# Designing an antibody Fv against a four helix bundle protein

The target, a four helix bundle protein from Bacteroidetes bacterium ADurb.BinA104: MNLYKELEVYKRAYRLSVSVYKFASTLPKEEIYGLASQLKRAVTSIPLNIAEGYGKDDSKAELRRYLKMAQGSCAELEVLTDICMDVGYMERSIHDRYEAELVAISKMLYQLIKSIK

The starting Fv: VH: QVQLQQSGPELVRPGVSVKISCKGSGYTFTDDDIHWVKQSHAESLEWIGVIDPKDGVTNYNQKFKDKATMTVDISSSTAYLELARLTSEDSAIYYCARSSYLDYYLDYWGQGTLVTVSS VL: DIVMTQTPKFLLVSAGDKVTITCKASQSVDKFLTWYQQKPGQSPKLLIYYASSRFAGVPDRFTGSGYGTDFTFTISTVQAEDLAVYFCQQYLTPPYTFGGGTKVEIK

Modelled complex:
């Protein structure tokens, strides 16, 4: 059962993960275990936490906990993309697209968490 | 030069189905989404839904869930909208429009397909 | 569904006038709002996305602003070719609903 894959927030988080993962792979070799690794971990944590929360089918409190962790990963990724832009790795236009998407995903997660009683 | 070319006008009787096509060119078809929009009159636009051509995953406006079916044919870079059991309320111009992979606004639109349902 | 209320429904202006159109959302859409232009006999054309960002090739006279529920679209000095119907659309929460349109005519 994979009902979470029908969630708009999951679809968008997954698509963001593919894009940021590809971006991270373009970074200089010295960043393989630095910013590239941190970007990959932070962005993939978003859809993974959504999937984990729904996949366990435990309590509503546990589901909300995983969705809040996904929000935390959005915040972490926002900081990482800011750093990538400020050090010259990421063009402003690309950064602004990622920031807008992270805001949208975070807002969707907030609304989803509130809908769980 | 992104271009979305839609099939021509349809004049049909009530109760039948119609299938509208939208061929994308000037970009990689599987990279971006195709949306469908209904225009009943000059000041009435309604979002029907979106399809991801890469895997065929759809999101429908609930209003159109039992009316509309969105599909794609990757080999021809063509999206389709099928409208079932047509009534006079379905008479409209139907547009396809593209959104970029991570951007969900509609940057390029097809020319529209007029569907007229006559009794 | 998020209801997008667009005002005014109709404007008759002279060339060189400033045009202001507003769009109100029934709940917050953050900055996820577009403005489209539809000239007679044509399909809609994207002008503004993310409330205030001009799409490529869009003249500087077209501007957008706003956040949350209240959005404004402005044509600073309207030209004869700007005769069209203008629509807002929110793109945060499906279904991605449109405003009712504003018809701008030039006398």
């Amino acid at each position: 059962m994979n009902l979470y894959k029908e969630l708009e927030v999951y679809k968008r988080a997954y698509r963001l993960s593919v894009s940021v993962y590809k971006f991270a792979s373009t970074l200089p070799k010295e960043e393989i275990y630095g910013l590239a690794s941190q970007l990959k971990r932070a962005v993939t944590s978003i859809p993974l936490n959504i999937a984990e929360g729904y996949g366990k089918d435990d309590s509503k409190a546990e589901l909300r906990r995983y969705l809040k962790m996904a929000q935390g990963s959005c915040a972490e990724l926002e900081v990482l993309t800011d750093i990538c832009m400020d050090v010259g790795y990421m063009e402003r236009s690309i950064h602004d697209r990622y920031e807008a998407e992270l805001v949208a995903i975070s807002k969707m997660l907030y609304q989803l968490i509130k809908s769980i009683k | 030069q992104v271009q979305l070319q839609q099939s021509g006008p349809e004049l049909v009787r009530p109760g039948v189905s119609v299938k509208i096509s939208c061929k994308g060119s000037g970009y990689t078809f599987t990279d971006d989404d195709i949306h469908w929009v209904k225009q009943s009159h000059a000041e009435s636009l309604e979002w029907i839904g979106v399809i991801d051509p890469k895997d065929g995953v759809t999101n429908y406006n609930q209003k159109f869930k039992d009316k509309a079916t969105m599909t794609v044919d990757i080999s021809s870079s063509t999206a389709y909208l099928e409208l079932a059991r047509l009534t006079s309320e379905d008479s409209a111009i139907y547009y396809c429009a593209r959104s970029s992979y991570l951007d969900y606004y509609l940057d390029y639109w097809g020319q529209g397909t007029l569907v007229t349902v006559s009794s | 569904d998020i209801v997008m209320t667009q005002t005014p429904k109709f404007l008759l202006v002279s060339a060189g006038d400033k045009v202001t159109i507003t769009c109100k959302a029934s709940q917050s859409v953050d900055k996820f709002l577009t403005w489209y232009q539809q000239k007679p006999g044509q399909s809609p054309k994207l002008l503004i996305y993310y409330a205030s960002s001009r799409f490529a090739g869009v003249p500087d006279r077209f501007t957008g602003s706003g956040y949350g529920t209240d959005f404004t679209f402005t044509i600073s000095t309207v030209q004869a070719e700007d005769l069209a119907v203008y629509f807002c659309q929110q793109y945060l929460t499906p279904p991605y609903t449109f405003g009712g349109g504003t018809k701008v005519e030039i006398k």

The site spans two mostly helical stretches of the target, K5 to S19 and D96 to Q111. Binder residues are marked VH or VL, and numbering is sequential along each chain. All structures and binding changes are computed, not measured.

## Round 1: VH T58->S

Problem: Classify predicted binding after VH T58->S as increased, decreased or unchanged.

Solution: Essentially unchanged. Neither threonine nor serine at this CDR-H2 position holds a steady target contact, so the lost methyl seems to matter little. The starting design remains the running best.

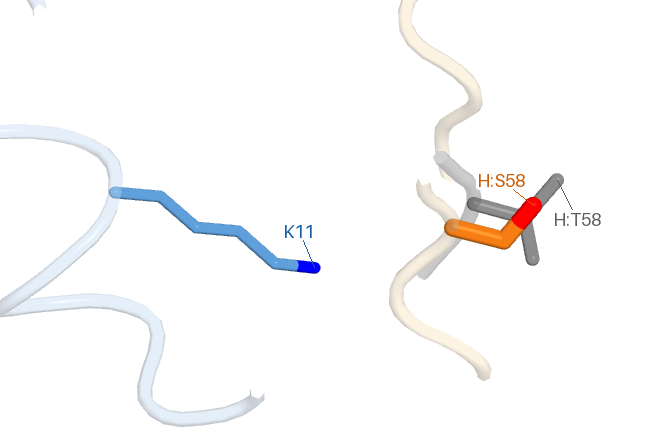
VH T58->S near target K11, with the old side chain gray, the new one orange and the target blue. These views use one predicted model apiece and draw its polar contacts as dashes; the text goes by what most predictions agree on, which may be fewer bonds.

## Round 2: VL Y50->N

Problem: How would VL Y50->N change the modelled interaction?

Solution: It would weaken it greatly, leaving no reliable pose. In CDR-L2, VL Y50 rests against target A100, a nonpolar patch that small, polar asparagine probably covers poorly. The mutation is dropped.

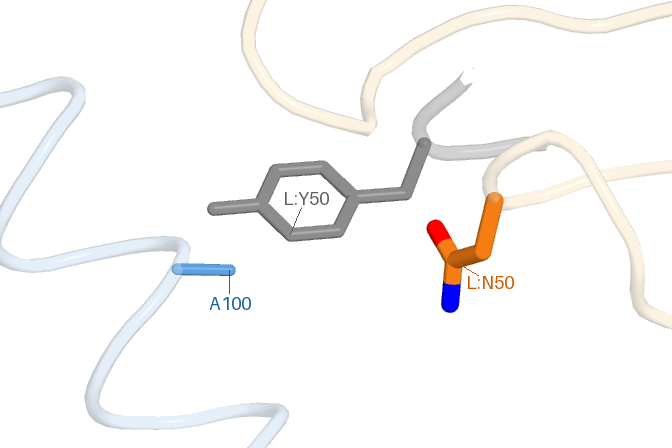
VL Y50->N beside target A100.

## Round 3: VH V57->Y

Problem: Relative to the running best, is VH V57->Y predicted to bind more tightly or more loosely?

Solution: More tightly. Valine in CDR-H2 only grazes target K11, whereas tyrosine packs against target E6 and K11 and hydrogen-bonds to E8. VH D55 also gains a salt bridge to target K11. The ring's reach and polar tip plausibly suit these long, charged side chains. This becomes the running best.

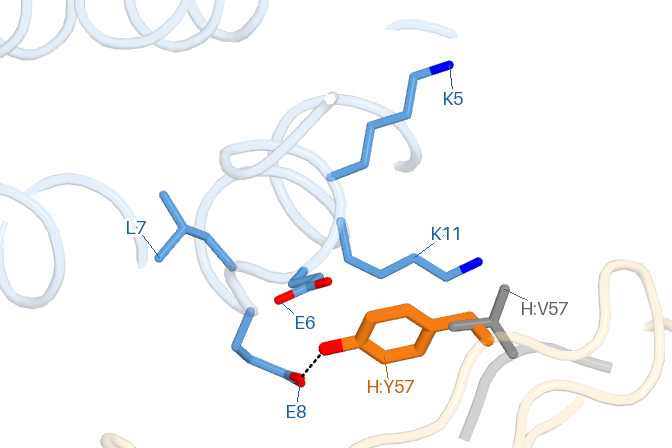
VH V57->Y with target E6, E8 and K11.

## Round 4: VH D33->Y

Problem: Comment on whether VH D33->Y favours or disfavours predicted binding.

Solution: It strongly disfavours it. In CDR-H1, VH D33 forms a salt bridge with target R15. Tyrosine manages a hydrogen bond to that arginine, but the pose changes, suggesting that a compact acid fits better than a bulky neutral ring. The aspartate stays.

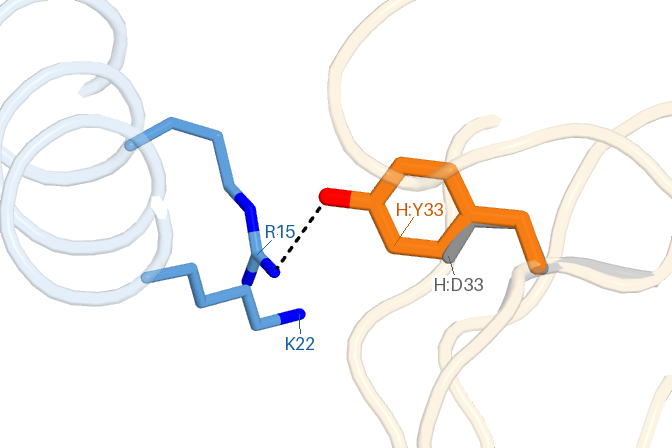
VH D33->Y with target R15 and K22.

## Round 5: VH T58->S

Problem: Is it correct to say that VH T58->S, now alongside VH Y57, outperforms the running best in predicted binding?

Solution: No, they are about on par. Neither side chain engages the target steadily. Elsewhere, VL L92 loses its packing against target K107 at no evident cost. Threonine is kept.

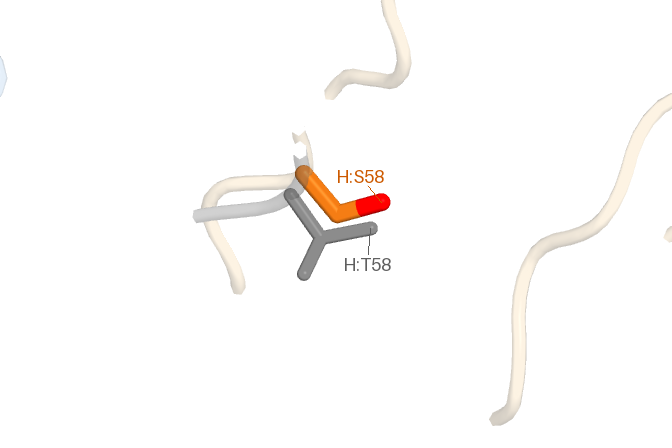
A close-up of VH T58->S.

## Round 6: VH L102->K and VH D103->S

Problem: Can you tell me whether predicted binding gets worse or better with VH L102->K and VH D103->S?

Solution: Much worse, most likely, and no dependable pose emerges. In CDR-H3, VH L102 lies against target R15, L16 and Y98, while VH D103 pairs with target R97. Adding a positive charge and removing a negative one near arginines is plausibly unfavourable, though the two effects cannot be separated. Neither mutation is kept.

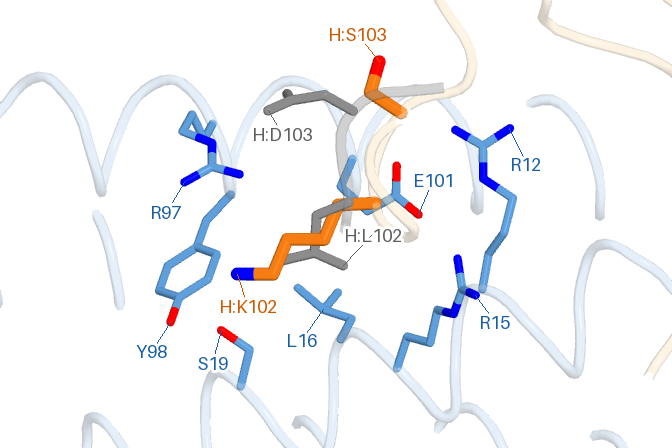
VH L102->K and VH D103->S with target R15, L16, R97 and Y98.

## Round 7: VH D33->Y and VH D55->S

Problem: Is predicted binding increased, decreased or unchanged by VH D33->Y with VH D55->S?

Solution: Sharply decreased, with no convincing placement of the Fv. The aspartates form salt bridges to target R15 and K11 respectively, which neutral replacements cannot do. VH D33->Y is costly alone, so the serine's share is unknown. Both aspartates stay.

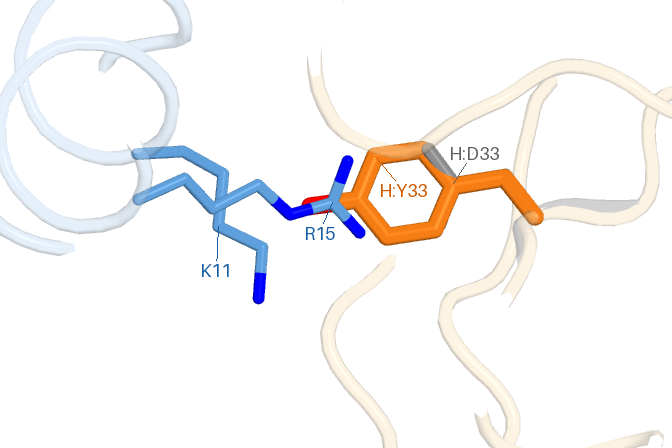
VH D33->Y with target K11 and R15.

## Round 8: VH Y101->I and VL F32->M

Problem: How would VH Y101->I with VL F32->M change the modelled interaction?

Solution: It would strengthen it. In CDR-H3, isoleucine keeps the tyrosine's packing against target R15 but loses hydrogen bonds involving R15 and R97. In CDR-L1, methionine keeps the phenylalanine's contacts with target A100 and V103, but not A104.

Nearby, VH L102 and VH D103 gain packing against target R97, and VL D30 against target V103. VH L102 leaves target Y98, and VL Y50 leaves target A100. Slimmer nonpolar side chains may let the loops settle differently, but neither mutation can be credited alone. Both enter the running best.

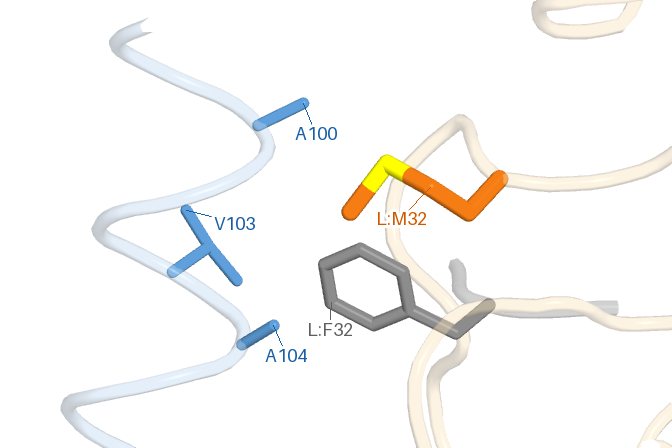
VL F32->M with target A100, V103 and A104.

## Round 9: VH Y57->M and VL Y96->Q

Problem: Does VH Y57->M with VL Y96->Q give a tighter or looser predicted binder than the running best?

Solution: Far looser, with no trustworthy pose. VH Y57 engages target E6, E8 and K11, and VL Y96 in CDR-L3 hydrogen-bonds to target R12. Flexible replacements may fail to reproduce what these rigid rings provide, though either loss could dominate. Both tyrosines stay.

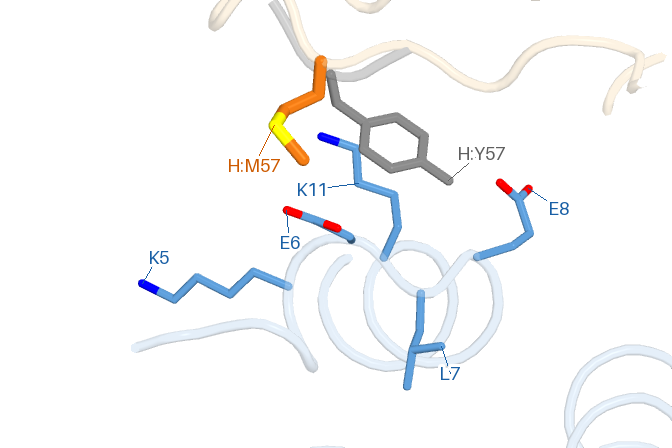
VH Y57->M with target E6, E8 and K11.

## Round 10: VL P94->N

Problem: Comment on whether VL P94->N favours or disfavours predicted binding.

Solution: It disfavours it. The CDR-L3 proline packs against target E8, which asparagine hardly reaches. VH Y57 loses its hydrogen bond to target E8 and VL T93 its contact with target M108, although VH I101 gains a backbone hydrogen bond to target R15. Proline's rigidity may keep the loop in register, and it is retained.

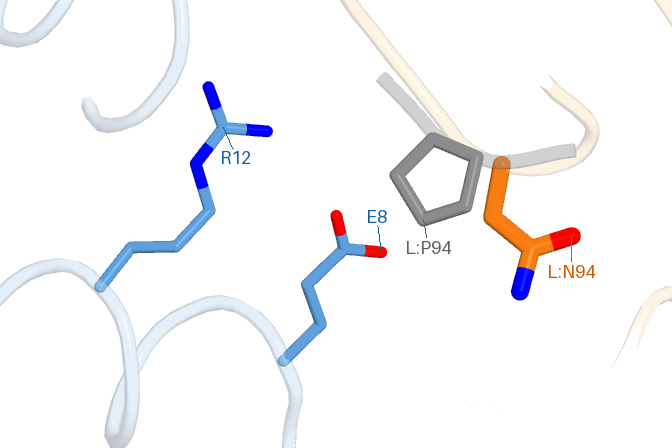
VL P94->N with target E8 and R12.

## Round 11: VH Y57->V and VL P94->N

Problem: Is it correct to say that VH Y57->V with VL P94->N outperforms the running best in predicted binding?

Solution: No, it falls far short and yields no reliable pose. Both original residues contact target E8. The result is poorer than with asparagine alone, consistent with valine being too short to replace the tyrosine. The pair is discarded.

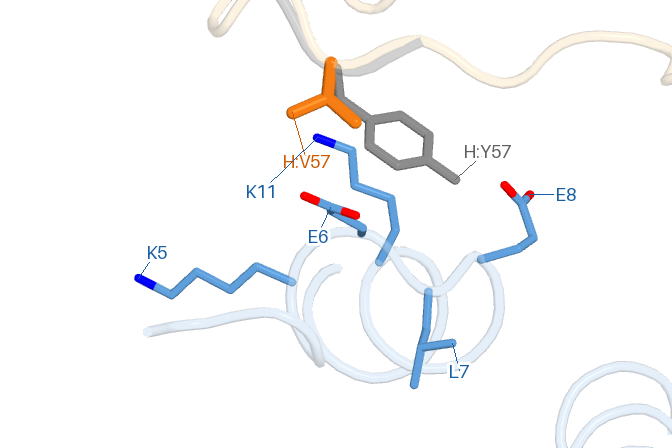
VH Y57->V with target E6, E8 and K11.

## Round 12: VH T58->S and VL P94->N

Problem: Does predicted binding get worse or better with VH T58->S and VL P94->N?

Solution: Much worse, most likely. The contact changes of round 10 recur. VL L92 also loses a backbone hydrogen bond to target R12, while VH L102 gains packing on target Y98 and VL Y50 on target D96. Serine still has no steady contact, so its own contacts do not explain the steeper drop. Neither mutation is kept.

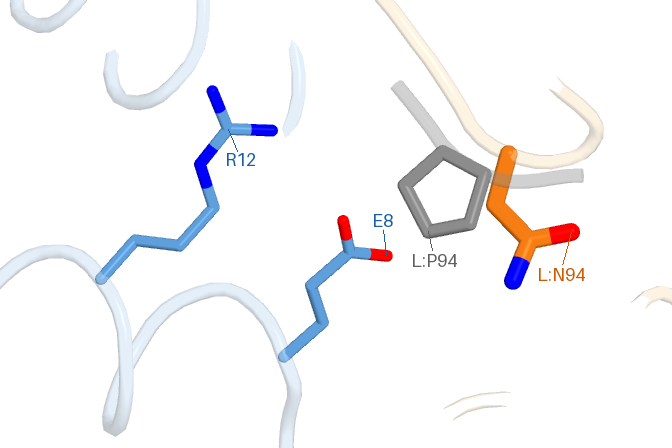
VL P94->N beside target E8 and R12.

## Round 13: VH D52->E and VL L92->Q

Problem: Classify the predicted effect of VH D52->E with VL L92->Q on binding.

Solution: Binding is greatly decreased, and the pose is uncertain. In CDR-H2, VH D52 forms salt bridges with target K11 and R15. In CDR-L3, VL L92 packs against target V103, A104 and K107, and its backbone hydrogen-bonds to R12. Glutamate may overshoot, or glutamine may be too polar for its patch. The running best stands.

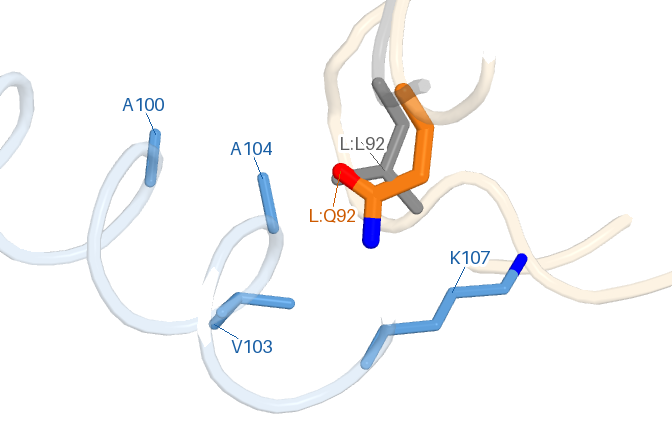
VL L92->Q with target V103, A104 and K107.

## Round 14: VH Y57->V and VH T58->S

Problem: How would VH Y57->V with VH T58->S change the modelled interaction?

Solution: It would weaken it severely, leaving no credible pose. Losing the tyrosine's contacts with target E6, E8 and K11 is the likelier cause, although round 12 suggests serine is not always harmless. Both mutations are dropped.

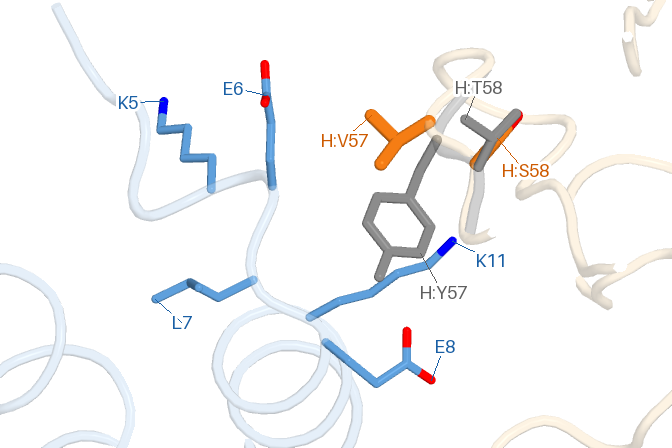
VH Y57->V and VH T58->S with target E6, E8 and K11.

## Round 15: VH Y57->F and VL P94->K

Problem: Relative to the running best, is VH Y57->F with VL P94->K a tighter or looser predicted binder?

Solution: Looser. Phenylalanine packs against target E6, E8 and K11 but lacks the hydroxyl that bonds to E8. Lysine touches E8 and adds a salt bridge to it. Despite other gains, VH D103 loses its salt bridge to target R97, VL L92 its hydrogen bond to target R12, and VL T93 its contact with target M108. The new charge pair apparently does not offset these losses, and neither mutation is kept.

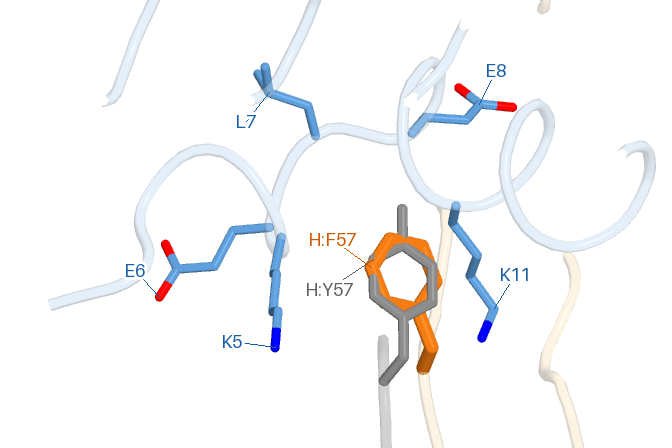
VH Y57->F with target E6, E8 and K11.

## What this target wants

The overall best design carries VH V57->Y, VH Y101->I and VL F32->M, and is predicted to bind far better than the start.

Its sequence: VH: QVQLQQSGPELVRPGVSVKISCKGSGYTFTDDDIHWVKQSHAESLEWIGVIDPKDGYTNYNQKFKDKATMTVDISSSTAYLELARLTSEDSAIYYCARSSILDYYLDYWGQGTLVTVSS VL: DIVMTQTPKFLLVSAGDKVTITCKASQSVDKMLTWYQQKPGQSPKLLIYYASSRFAGVPDRFTGSGYGTDFTFTISTVQAEDLAVYFCQQYLTPPYTFGGGTKVEIK

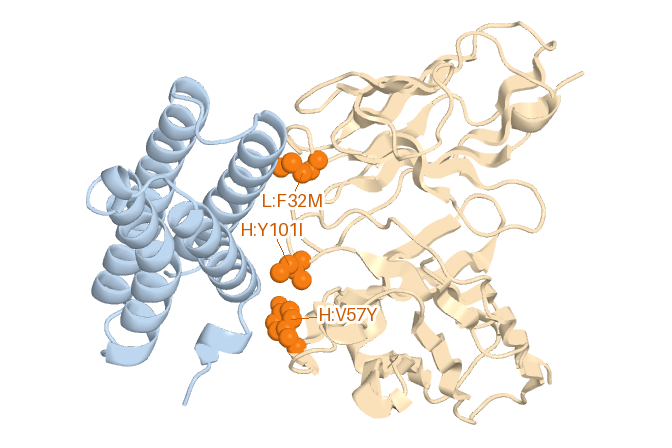
The final complex, with the target pale blue, the binder pale orange and the changed side chains as orange spheres.

The predictions favour aspartates facing the target's basic residues: VH D33, D52 and D55 around target K11 and R15, and VH D103 at target R97. Near target E8, they favour tyrosine at VH 57 and proline at VL 94, with VL Y96 reaching target R12.

They also favour nonpolar packing, from VH I101 and L102 at target R15, and from VL M32 and L92 along the target helix between A100 and K107. VL 50 does better as tyrosine than as asparagine.

The changes to avoid are those that remove the acids, make the packing residues polar, or replace VH Y57 or VL P94. Several of these preferences rest on paired mutations and are correspondingly less certain.